# Fitting a minibinder to the helices of GemA

This site on GemA, a regulatory protein from Rhodobacterales, poses a problem of mixed chemistry. Aromatic and aliphatic side chains lie beside acidic and polar ones, so a binder must cover greasy surface without burying charges that have no partner.

The target sequence: MTANLKRQIFAQCRELGMDNDARQEMQLQVTGKSSLTDMGQADLLRVVSHLKEAGASTRPGGKKKHPRAKHGGVRFIHVLWSLLGSRGELKDPTRAGLNKFIRSRFGDTWGAEVADVDMLIEHEQISDVINALTDWCWRAGIELEQ

The starting design, a 68-residue helical minibinder: MEREMRRRFERVMARSRAPRPARALARRLFEGFLDRVRVLARRGESDAALRARFARRLRIIRLFLRSQ

Here is the predicted structure of the unmutated complex.
């Protein structure tokens, strides 16, 4: 039982692009314990639930496909990024490019590094990104149709 | 002008069927825009230009709400 949960946690972290240091810090914040070997089943389930809220898959072993963001505002961010990319405005129109843009533009402002856009849950952060991308669309002359 | 903008925003919100979290984010986008209007007005941007910016912001808000 617990071995399966530990495998799931590793797979979810890989899917979200978290390295071992980021995983251990997350585990400390969620459970008060940095090591999986110190965790009981309740602790492990809490970590799994946290990772699912951050957008990780529910399947053990993870798949190539990145999970769709659950927050509607984050889904809209992806739409805006895709639109900018399709109009030739972006040097790197991939997810990695979006994450790099967010870290470069907002890292100092927020005082924290965000590993992946799909982990955003604060409306203030999500609105900051939406505002920046829509301003970019406007500067580029991109019409946002109804 | 600010009162008129709020009235039009609230009409968009009243017509929307989007869930509560999306509506809360839409309101944050609107309030952030009002802060920007105040800055631009102090810098001398005309009422006509501010209304044009608002029309575009409201379009973005409608698009977001419909996508939800």
């Amino acid at each position: 039982m617990t071995a399966n949960l530990k495998r799931q946690i590793f797979a979810q972290c890989r899917e979200l692009g978290m390295d071992n240091d980021a995983r251990q810090e997350m585990q400390l914040q969620v459970t008060g314990k940095s090591s999986l070997t110190d965790m009981g089943q309740a602790d492990l389930l809490r970590v799994v639930s946290h990772l699912k809220e951050a957008g990780a898959s529910t399947r053990p072993g993870g798949k190539k496909k990145h999970p769709r963001a659950k927050h509607g505002g984050v889904r809209f961010i992806h739409v805006l990024w895709s639109l900018l990319g399709s109009r030739g405005e972006l040097k790197d129109p991939t997810r990695a490019g979006l994450n790099k843009f967010i870290r470069s533009r907002f890292g100092d402002t927020w005082g924290a590094e965000v590993a992946d856009v799909d982990m955003l849950i604060e409306h203030e952060q999500i609105s900051d990104v939406i505002n920046a991308l829509t301003d970019w669309c406007w500067r580029a002359g991109i019409e946002l149709e109804q | 002008m600010e009162r008129e903008m709020r009235r039009r925003f609230e009409r968009v919100m009243a017509r929307s069927r989007a869930p509560r979290p999306a509506r809360a984010l839409a309101r944050r986008l609107f309030e952030g825009f009002l802060d920007r209007v105040r800055v631009l007005a102090r810098r001398g941007e005309s009422d006509a230009a501010l209304r044009a910016r608002f029309a575009r912001r409201l379009r973005i808000i409608r698009l977001f709400l419909r996508s939800q």

Every structure and effect here is computed, by comparing predicted interfaces, and none is measured. Each mutant is compared with the parent sequence, the best design up to that point. Residues numbered up to 68 are the binder's, and higher numbers are the target's.

## Helix 3 and the target's Asn131

Binder Arg57 hydrogen-bonds to target Asn131 and forms a salt bridge with Asp135, while Leu63 rests on Phe76. After changing arginine 57 to glutamine and leucine 63 to phenylalanine, is the binder predicted to bind more or less avidly? More avidly, it seems, and this mutant becomes the parent sequence. Gln57 only grazes Asn131, but Phe63 adds Leu144 to its Phe76 contact. The extra nonpolar contact may help, though neither mutation is tested alone.

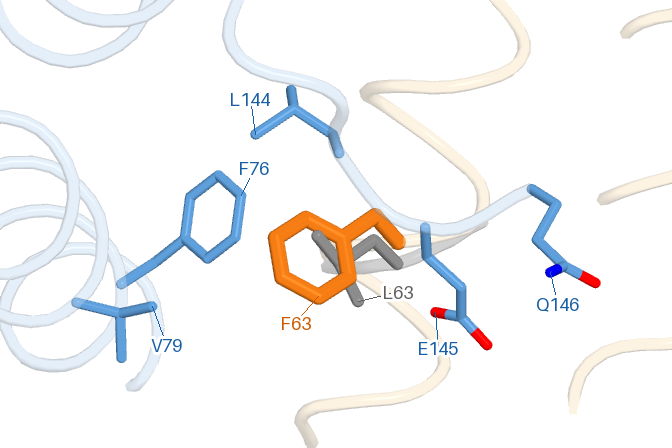
Leucine 63 to phenylalanine near target Phe76 and Leu144, with the old side chain gray, the new one orange and target residues blue. Throughout, dashed lines are the polar contacts of just the one model drawn; the text goes by what most predictions agree on, which may be fewer bonds.

Arg56 lies against target Trp138, and Gln57 brushes Asn131. Does changing arginine 56 to aspartate and glutamine 57 to valine strengthen predicted binding? No, it gets far weaker. The binder cannot be placed reliably, so its contacts are unknown.

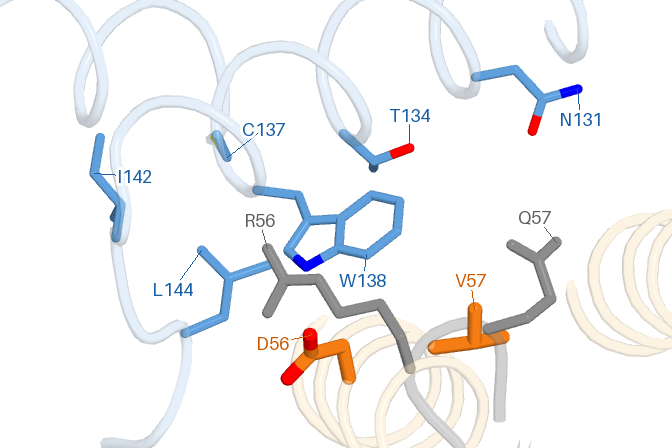
Arginine 56 to aspartate and glutamine 57 to valine, near target Asn131 and Trp138.

Does glutamine 57 to valine alone, at that light Asn131 contact, give better predicted affinity than the parent sequence has? No, poorer affinity, again with an uncertain pose. Valine cannot hydrogen-bond through its side chain and suits helices poorly. The drop is smaller than before, suggesting that Asp56 adds harm of its own.

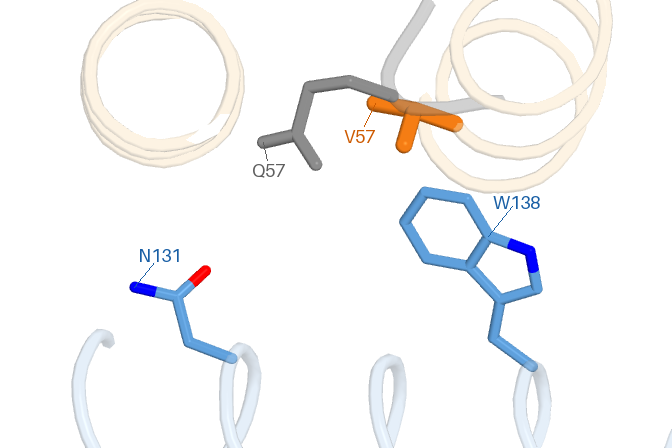
Glutamine 57 to valine, with target Asn131 and Trp138.

## Helix 2 and the target's His123

Arg28 packs against target His123, Glu124 and Ser127, pairing its charge with Glu124. Does arginine 28 to tyrosine make the modelled binder less effective? No, far more effective, and the mutation is kept. Tyr28 touches the same residues without the salt bridge, while the binder shifts and Leu25 leaves Ser127. A rigid ring probably covers this polar surface better than a flexible arginine.

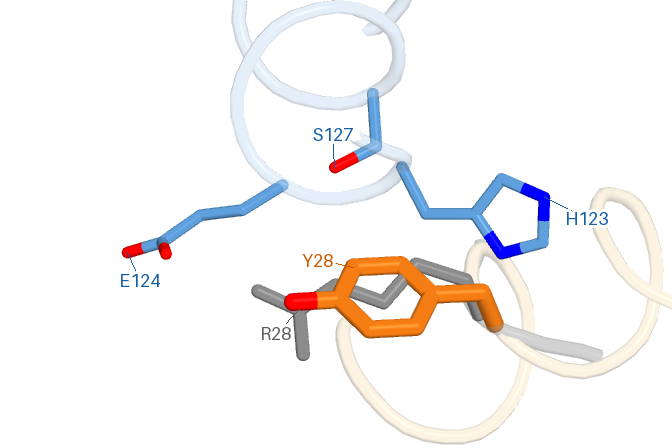
Arginine 28 to tyrosine, beside target His123, Glu124 and Ser127.

## Around the target's Trp138 and Phe76

Arg56 now bridges to target Asp135 as well as lying on Trp138. After arginine 56 to phenylalanine, is predicted binding more or less avid? Less avid, it seems. The ring meets Cys137, Trp138 and Ile142, but the salt bridge goes and the binder moves, pulling Leu25 off His123 and Ile126, and Tyr28 off Glu124. Those losses may outweigh the local gain.

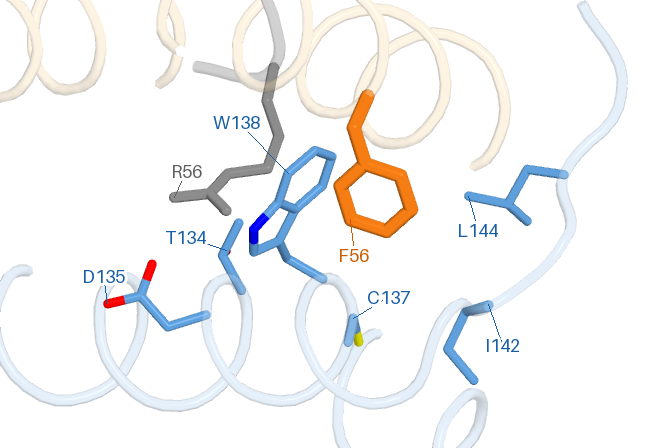
Arginine 56 to phenylalanine, among target Asp135, Cys137, Trp138 and Ile142.

Arg36 has no stable partner in the parent sequence, whereas Arg56 holds Asp135 and Trp138. Do arginine 36 to glutamate and arginine 56 to valine strengthen computed binding? No, it gets much weaker. Glu36 finds no partner either, and Val56 scarcely reaches Trp138. Valine may be too short, and the added negative charge could disfavor an acidic site.

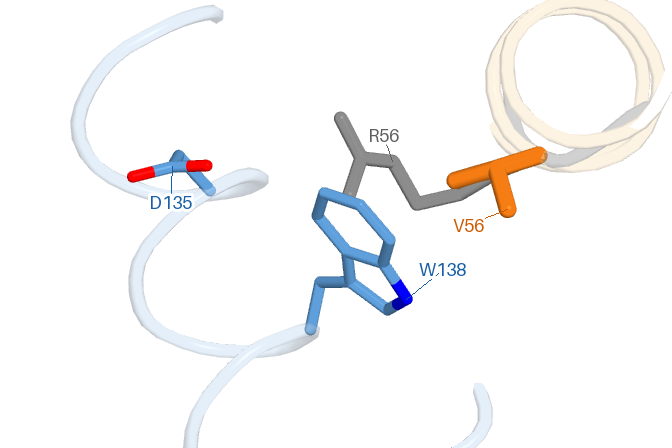
Arginine 56 to valine, with target Asp135 and Trp138.

Leu25 sits on target His123 and Ile126, and Phe63 on Phe76, Val79 and Leu144. Do leucine 25 to alanine and phenylalanine 63 to aspartate improve predicted affinity? No, it is far poorer, and no trustworthy pose emerges. Trimming one nonpolar contact and putting a charge into another could each be costly.

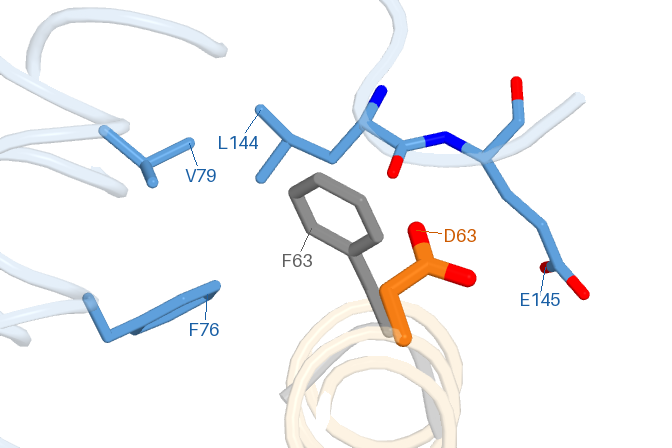
Phenylalanine 63 to aspartate near target Phe76, Val79 and Leu144, with the mutant overlaid on the earlier pose.

Do arginine 56 to glutamine, at Asp135 and Trp138, and phenylalanine 63 to histidine, at the Phe76 patch, render the modelled binder less effective? Yes, less effective. Gln56 keeps Trp138 and hydrogen-bonds to the backbone of Cys137, Trp138 and Ile142, while His63 touches only Leu83. The binder shifts and Leu25 leaves His123, so the new bonds apparently fail to repay the lost contacts.

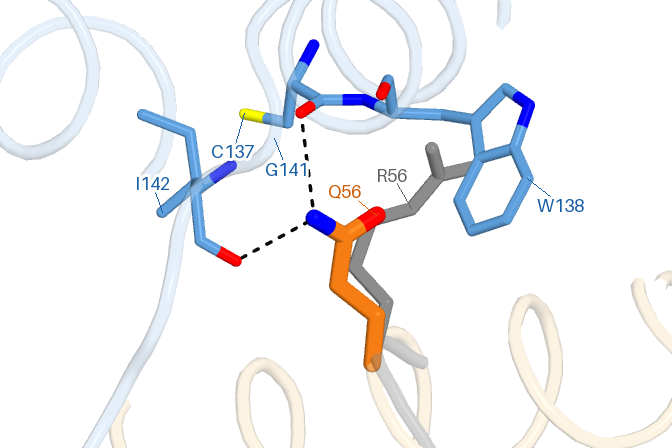
Arginine 56 to glutamine near target Cys137, Trp138 and Ile142, with the old binder overlaid on the new pose.

Tyr28 covers target His123, Glu124 and Ser127, and Arg56 spans Asp135 and Trp138. After tyrosine 28 to valine and arginine 56 to leucine, is computed binding more or less avid? Much less avid, it appears. Leu56 reaches Cys137 and Trp138, but Val28 holds nothing steadily and the pose changes. This fits a need for reach at 28, although Leu56 may share the blame.

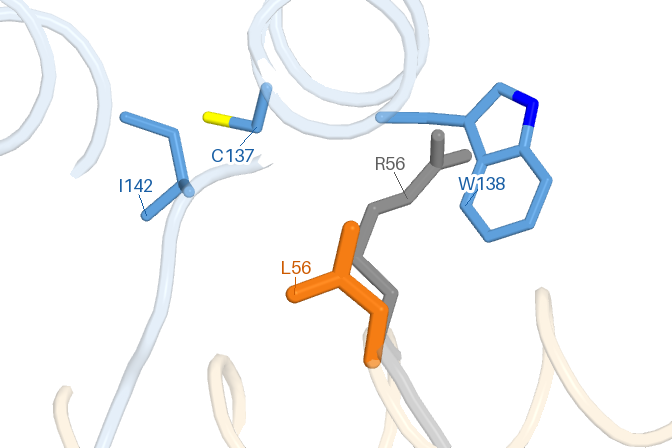
Arginine 56 to leucine near target Cys137 and Trp138, with the old binder overlaid on the new pose.

Arg59 skims target Glu145, and Phe64 lies over Gly73 and Phe76. Do arginine 59 to lysine and phenylalanine 64 to alanine strengthen predicted binding? No, it weakens sharply. Lys59 settles against Glu145, while Ala64 keeps Phe76 but loses Gly73, and the binder slides. Lost bulk at 64 is a plausible cause, though it is not isolated.

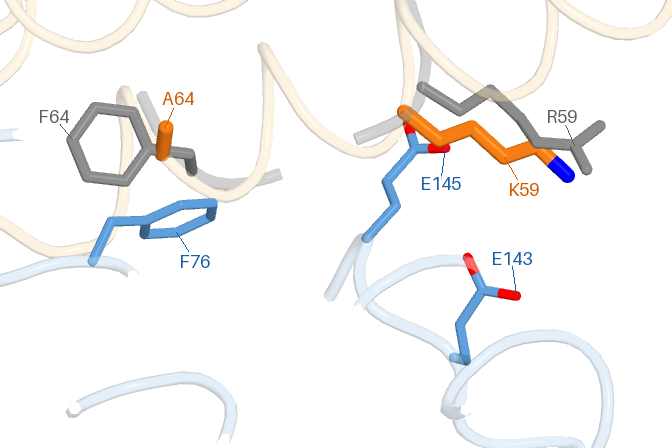
Phenylalanine 64 to alanine and arginine 59 to lysine near target Phe76 and Glu145, with the old binder overlaid on the new pose.

Arg56 still holds Asp135 and Trp138, and Phe63 covers Phe76, Val79 and Leu144. Do arginine 56 to phenylalanine and phenylalanine 63 to leucine give better predicted affinity? Yes, better affinity, and both are carried forward. In a shifted pose, Phe56 nestles among Thr134, Cys137, Trp138 and Leu144, Leu63 keeps Phe76, and Arg53 takes over the Asp135 salt bridge. Since Phe56 does poorly alongside Phe63, the smaller leucine probably lets helix 3 settle where the ring at 56 fits.

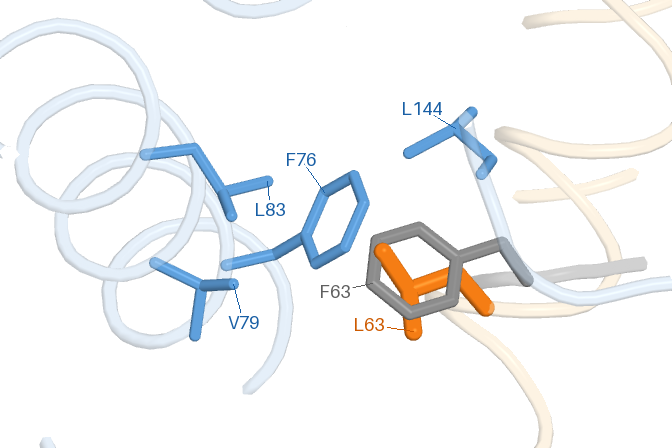
Phenylalanine 63 to leucine, near target Phe76, Val79 and Leu144.

## Along helix 3 to the tail

Arg59 now leans on target Leu144, and Gln68 packs against Gly72, hydrogen-bonding to its backbone. Do arginine 59 to tyrosine and glutamine 68 to histidine make the modelled binder less effective? Yes, far less. Tyr59 keeps Leu144 and bonds to the Gln146 backbone, while His68 touches Gly72 without the hydrogen bond. Tyr28 also leaves Ser127, but these modest changes hardly explain so large a drop.

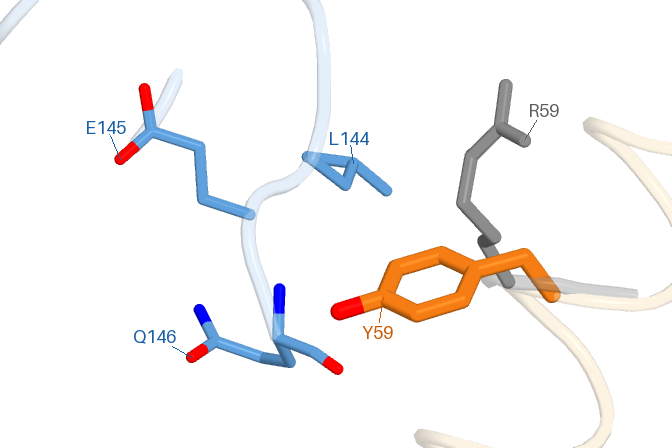
Arginine 59 to tyrosine, beside target Leu144 and Gln146.

Arg53 pairs with target Asp135 and lies on Trp138, and Arg62 bonds to the Gln146 backbone. After arginine 53 to tryptophan and arginine 62 to leucine, is predicted binding more or less avid? Less avid, it seems. Trp53 retains only Trp138, and Leu62 has no lasting contact. The missing salt bridge is a likely contributor.

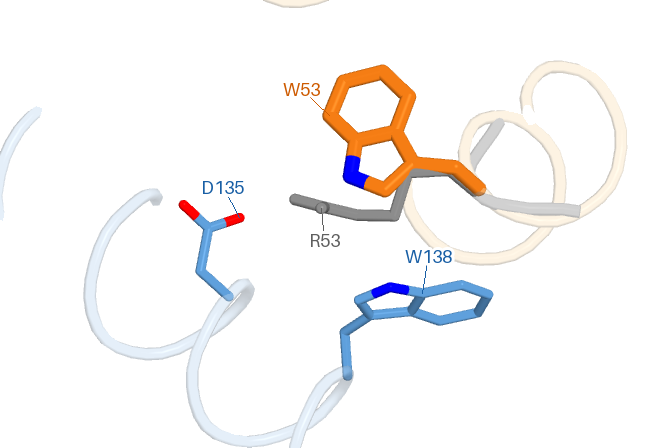
Arginine 53 to tryptophan, with target Asp135 and Trp138.

Ile60 sits among target Phe76, Thr134 and Leu144, while Ser67 grazes Phe76. Do isoleucine 60 to methionine and serine 67 to tyrosine strengthen computed binding? No, it stays about the same, and the parent sequence stands. Met60 adds Ile130 and Tyr67 finds Val79, but Arg59 leaves Leu144, so gains and losses may cancel.

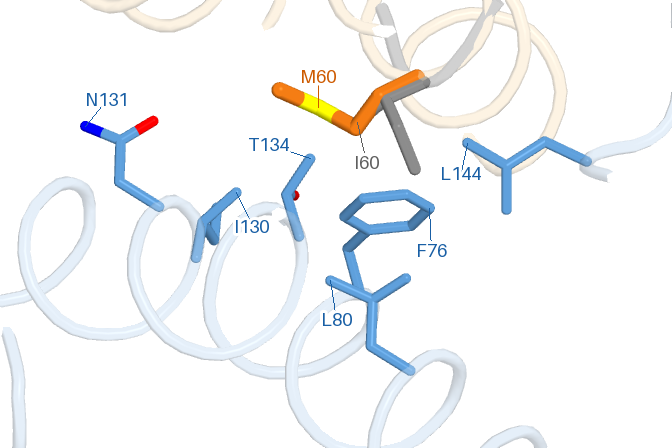
Isoleucine 60 to methionine, among target Phe76, Ile130, Thr134 and Leu144.

Phe64 rests on target Phe76. Does phenylalanine 64 to methionine give better predicted affinity? No, about equal affinity, and it is not adopted. Met64 makes the same contact, suggesting that nonpolar bulk suffices without a ring.

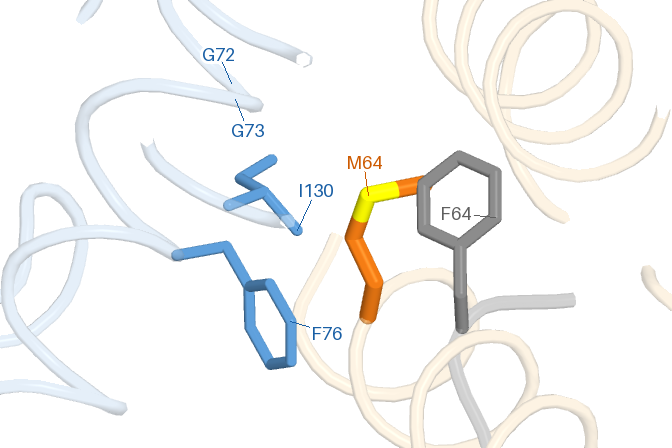
Phenylalanine 64 to methionine, near target Gly73 and Phe76.

Does arginine 62 to threonine, at the hydrogen bond to the target's Gln146 backbone, make the modelled binder less effective? No, about equally effective, so the parent sequence stays. Thr62 loses the bond, which is probably worth little at a flexible chain end.

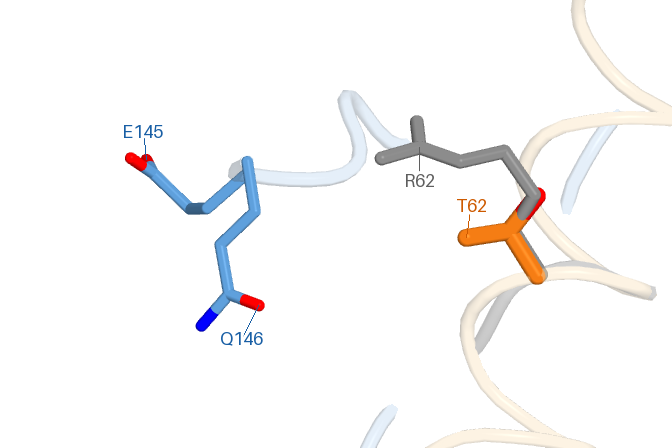
Arginine 62 to threonine, with target Glu145 and Gln146.

## Contacts across both helices

Leu29 packs against target Ser127 and Ile130, and Phe56 fills the space beside Trp138. After leucine 29 to phenylalanine and phenylalanine 56 to valine, is predicted binding more or less avid? Far less avid, with no dependable pose. Crowding at 29 and a gap at 56 are both possible causes.

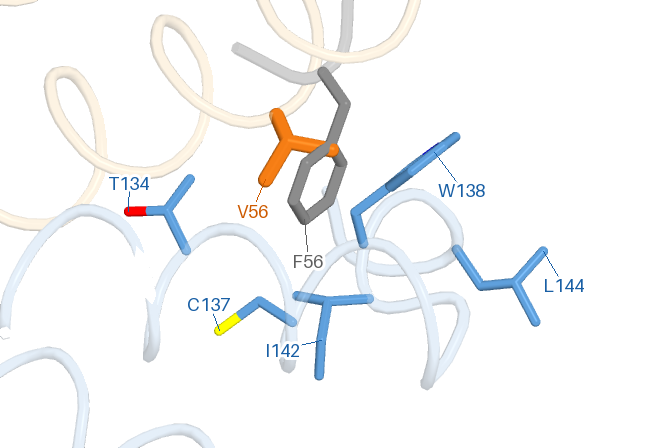
Phenylalanine 56 to valine, among target Thr134, Cys137, Trp138 and Leu144.

Leu63 touches target Phe76, and Gln68 holds Gly72. Do leucine 63 to alanine and glutamine 68 to alanine strengthen computed binding? No, it gets much weaker. Neither alanine keeps a contact, and the binder moves, drawing Tyr28 off Glu124 and Ser127. The original pair probably helps hold the helices in register.

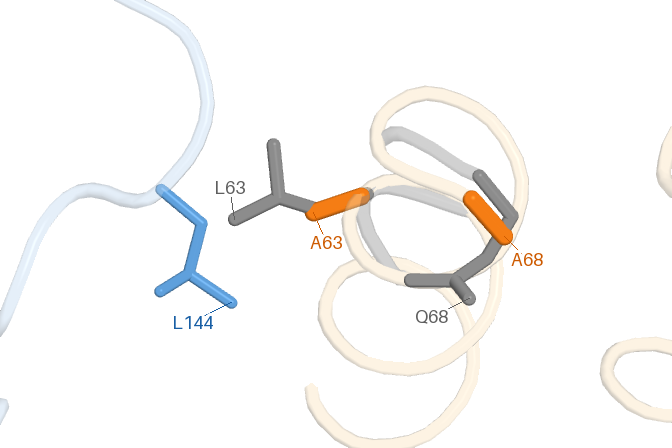
Leucine 63 to alanine and glutamine 68 to alanine, shown with target Leu144 and the old binder overlaid on the new pose.

Arg62 bonds to the target's Gln146 backbone, and Arg66 just brushes that residue. Do arginine 62 to lysine and arginine 66 to glutamate improve predicted affinity? No, it is about equal, and neither is kept. Both contacts vanish, again suggesting that this edge contributes little.

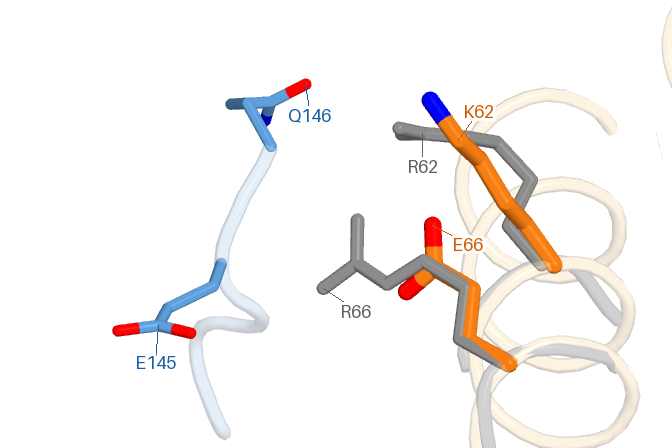
Arginine 62 to lysine and arginine 66 to glutamate, near target Glu145 and Gln146.

## What GemA asks of a binder

The best design carries arginine 28 to tyrosine, arginine 56 to phenylalanine and arginine 57 to glutamine, with position 63 back at leucine. It has a confidently modelled interface and is predicted to bind far better than the starting design.

Its sequence: MEREMRRRFERVMARSRAPRPARALARYLFEGFLDRVRVLARRGESDAALRARFAFQLRIIRLFLRSQ

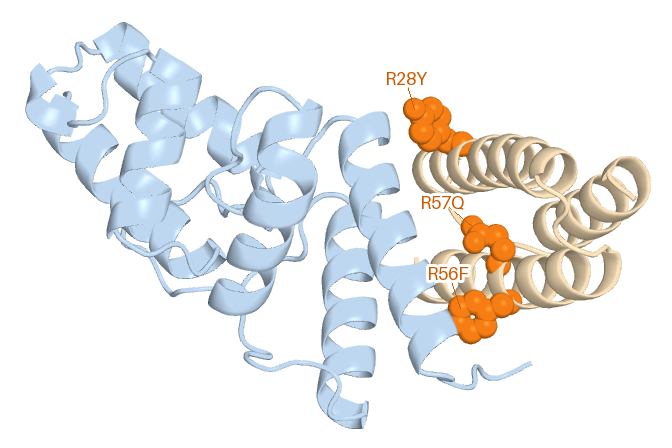
The final complex, with the target pale blue, the binder pale orange and side chains that differ from the start as orange spheres.

The predictions favor tyrosine at binder position 28, over target His123, Glu124 and Ser127, with the leucines at 25 and 29 left in place. Beside Trp138 they favor phenylalanine at 56, provided 63 is leucine rather than phenylalanine. Target Phe76 is best served by sizeable nonpolar side chains at 60, 63 and 64, with methionine apparently tolerated at 60 and 64.

Among the polar positions, the models favor arginine at 53 for Asp135, glutamine over valine at 57, and, more tentatively, Arg59 and Gln68. Positions 62 and 66 look forgiving. Mostly on the evidence of paired mutations, the predictions argue against aspartate at 56 or 63, and against shrinking 25, 28, 56, 63 or 64 to alanine or valine.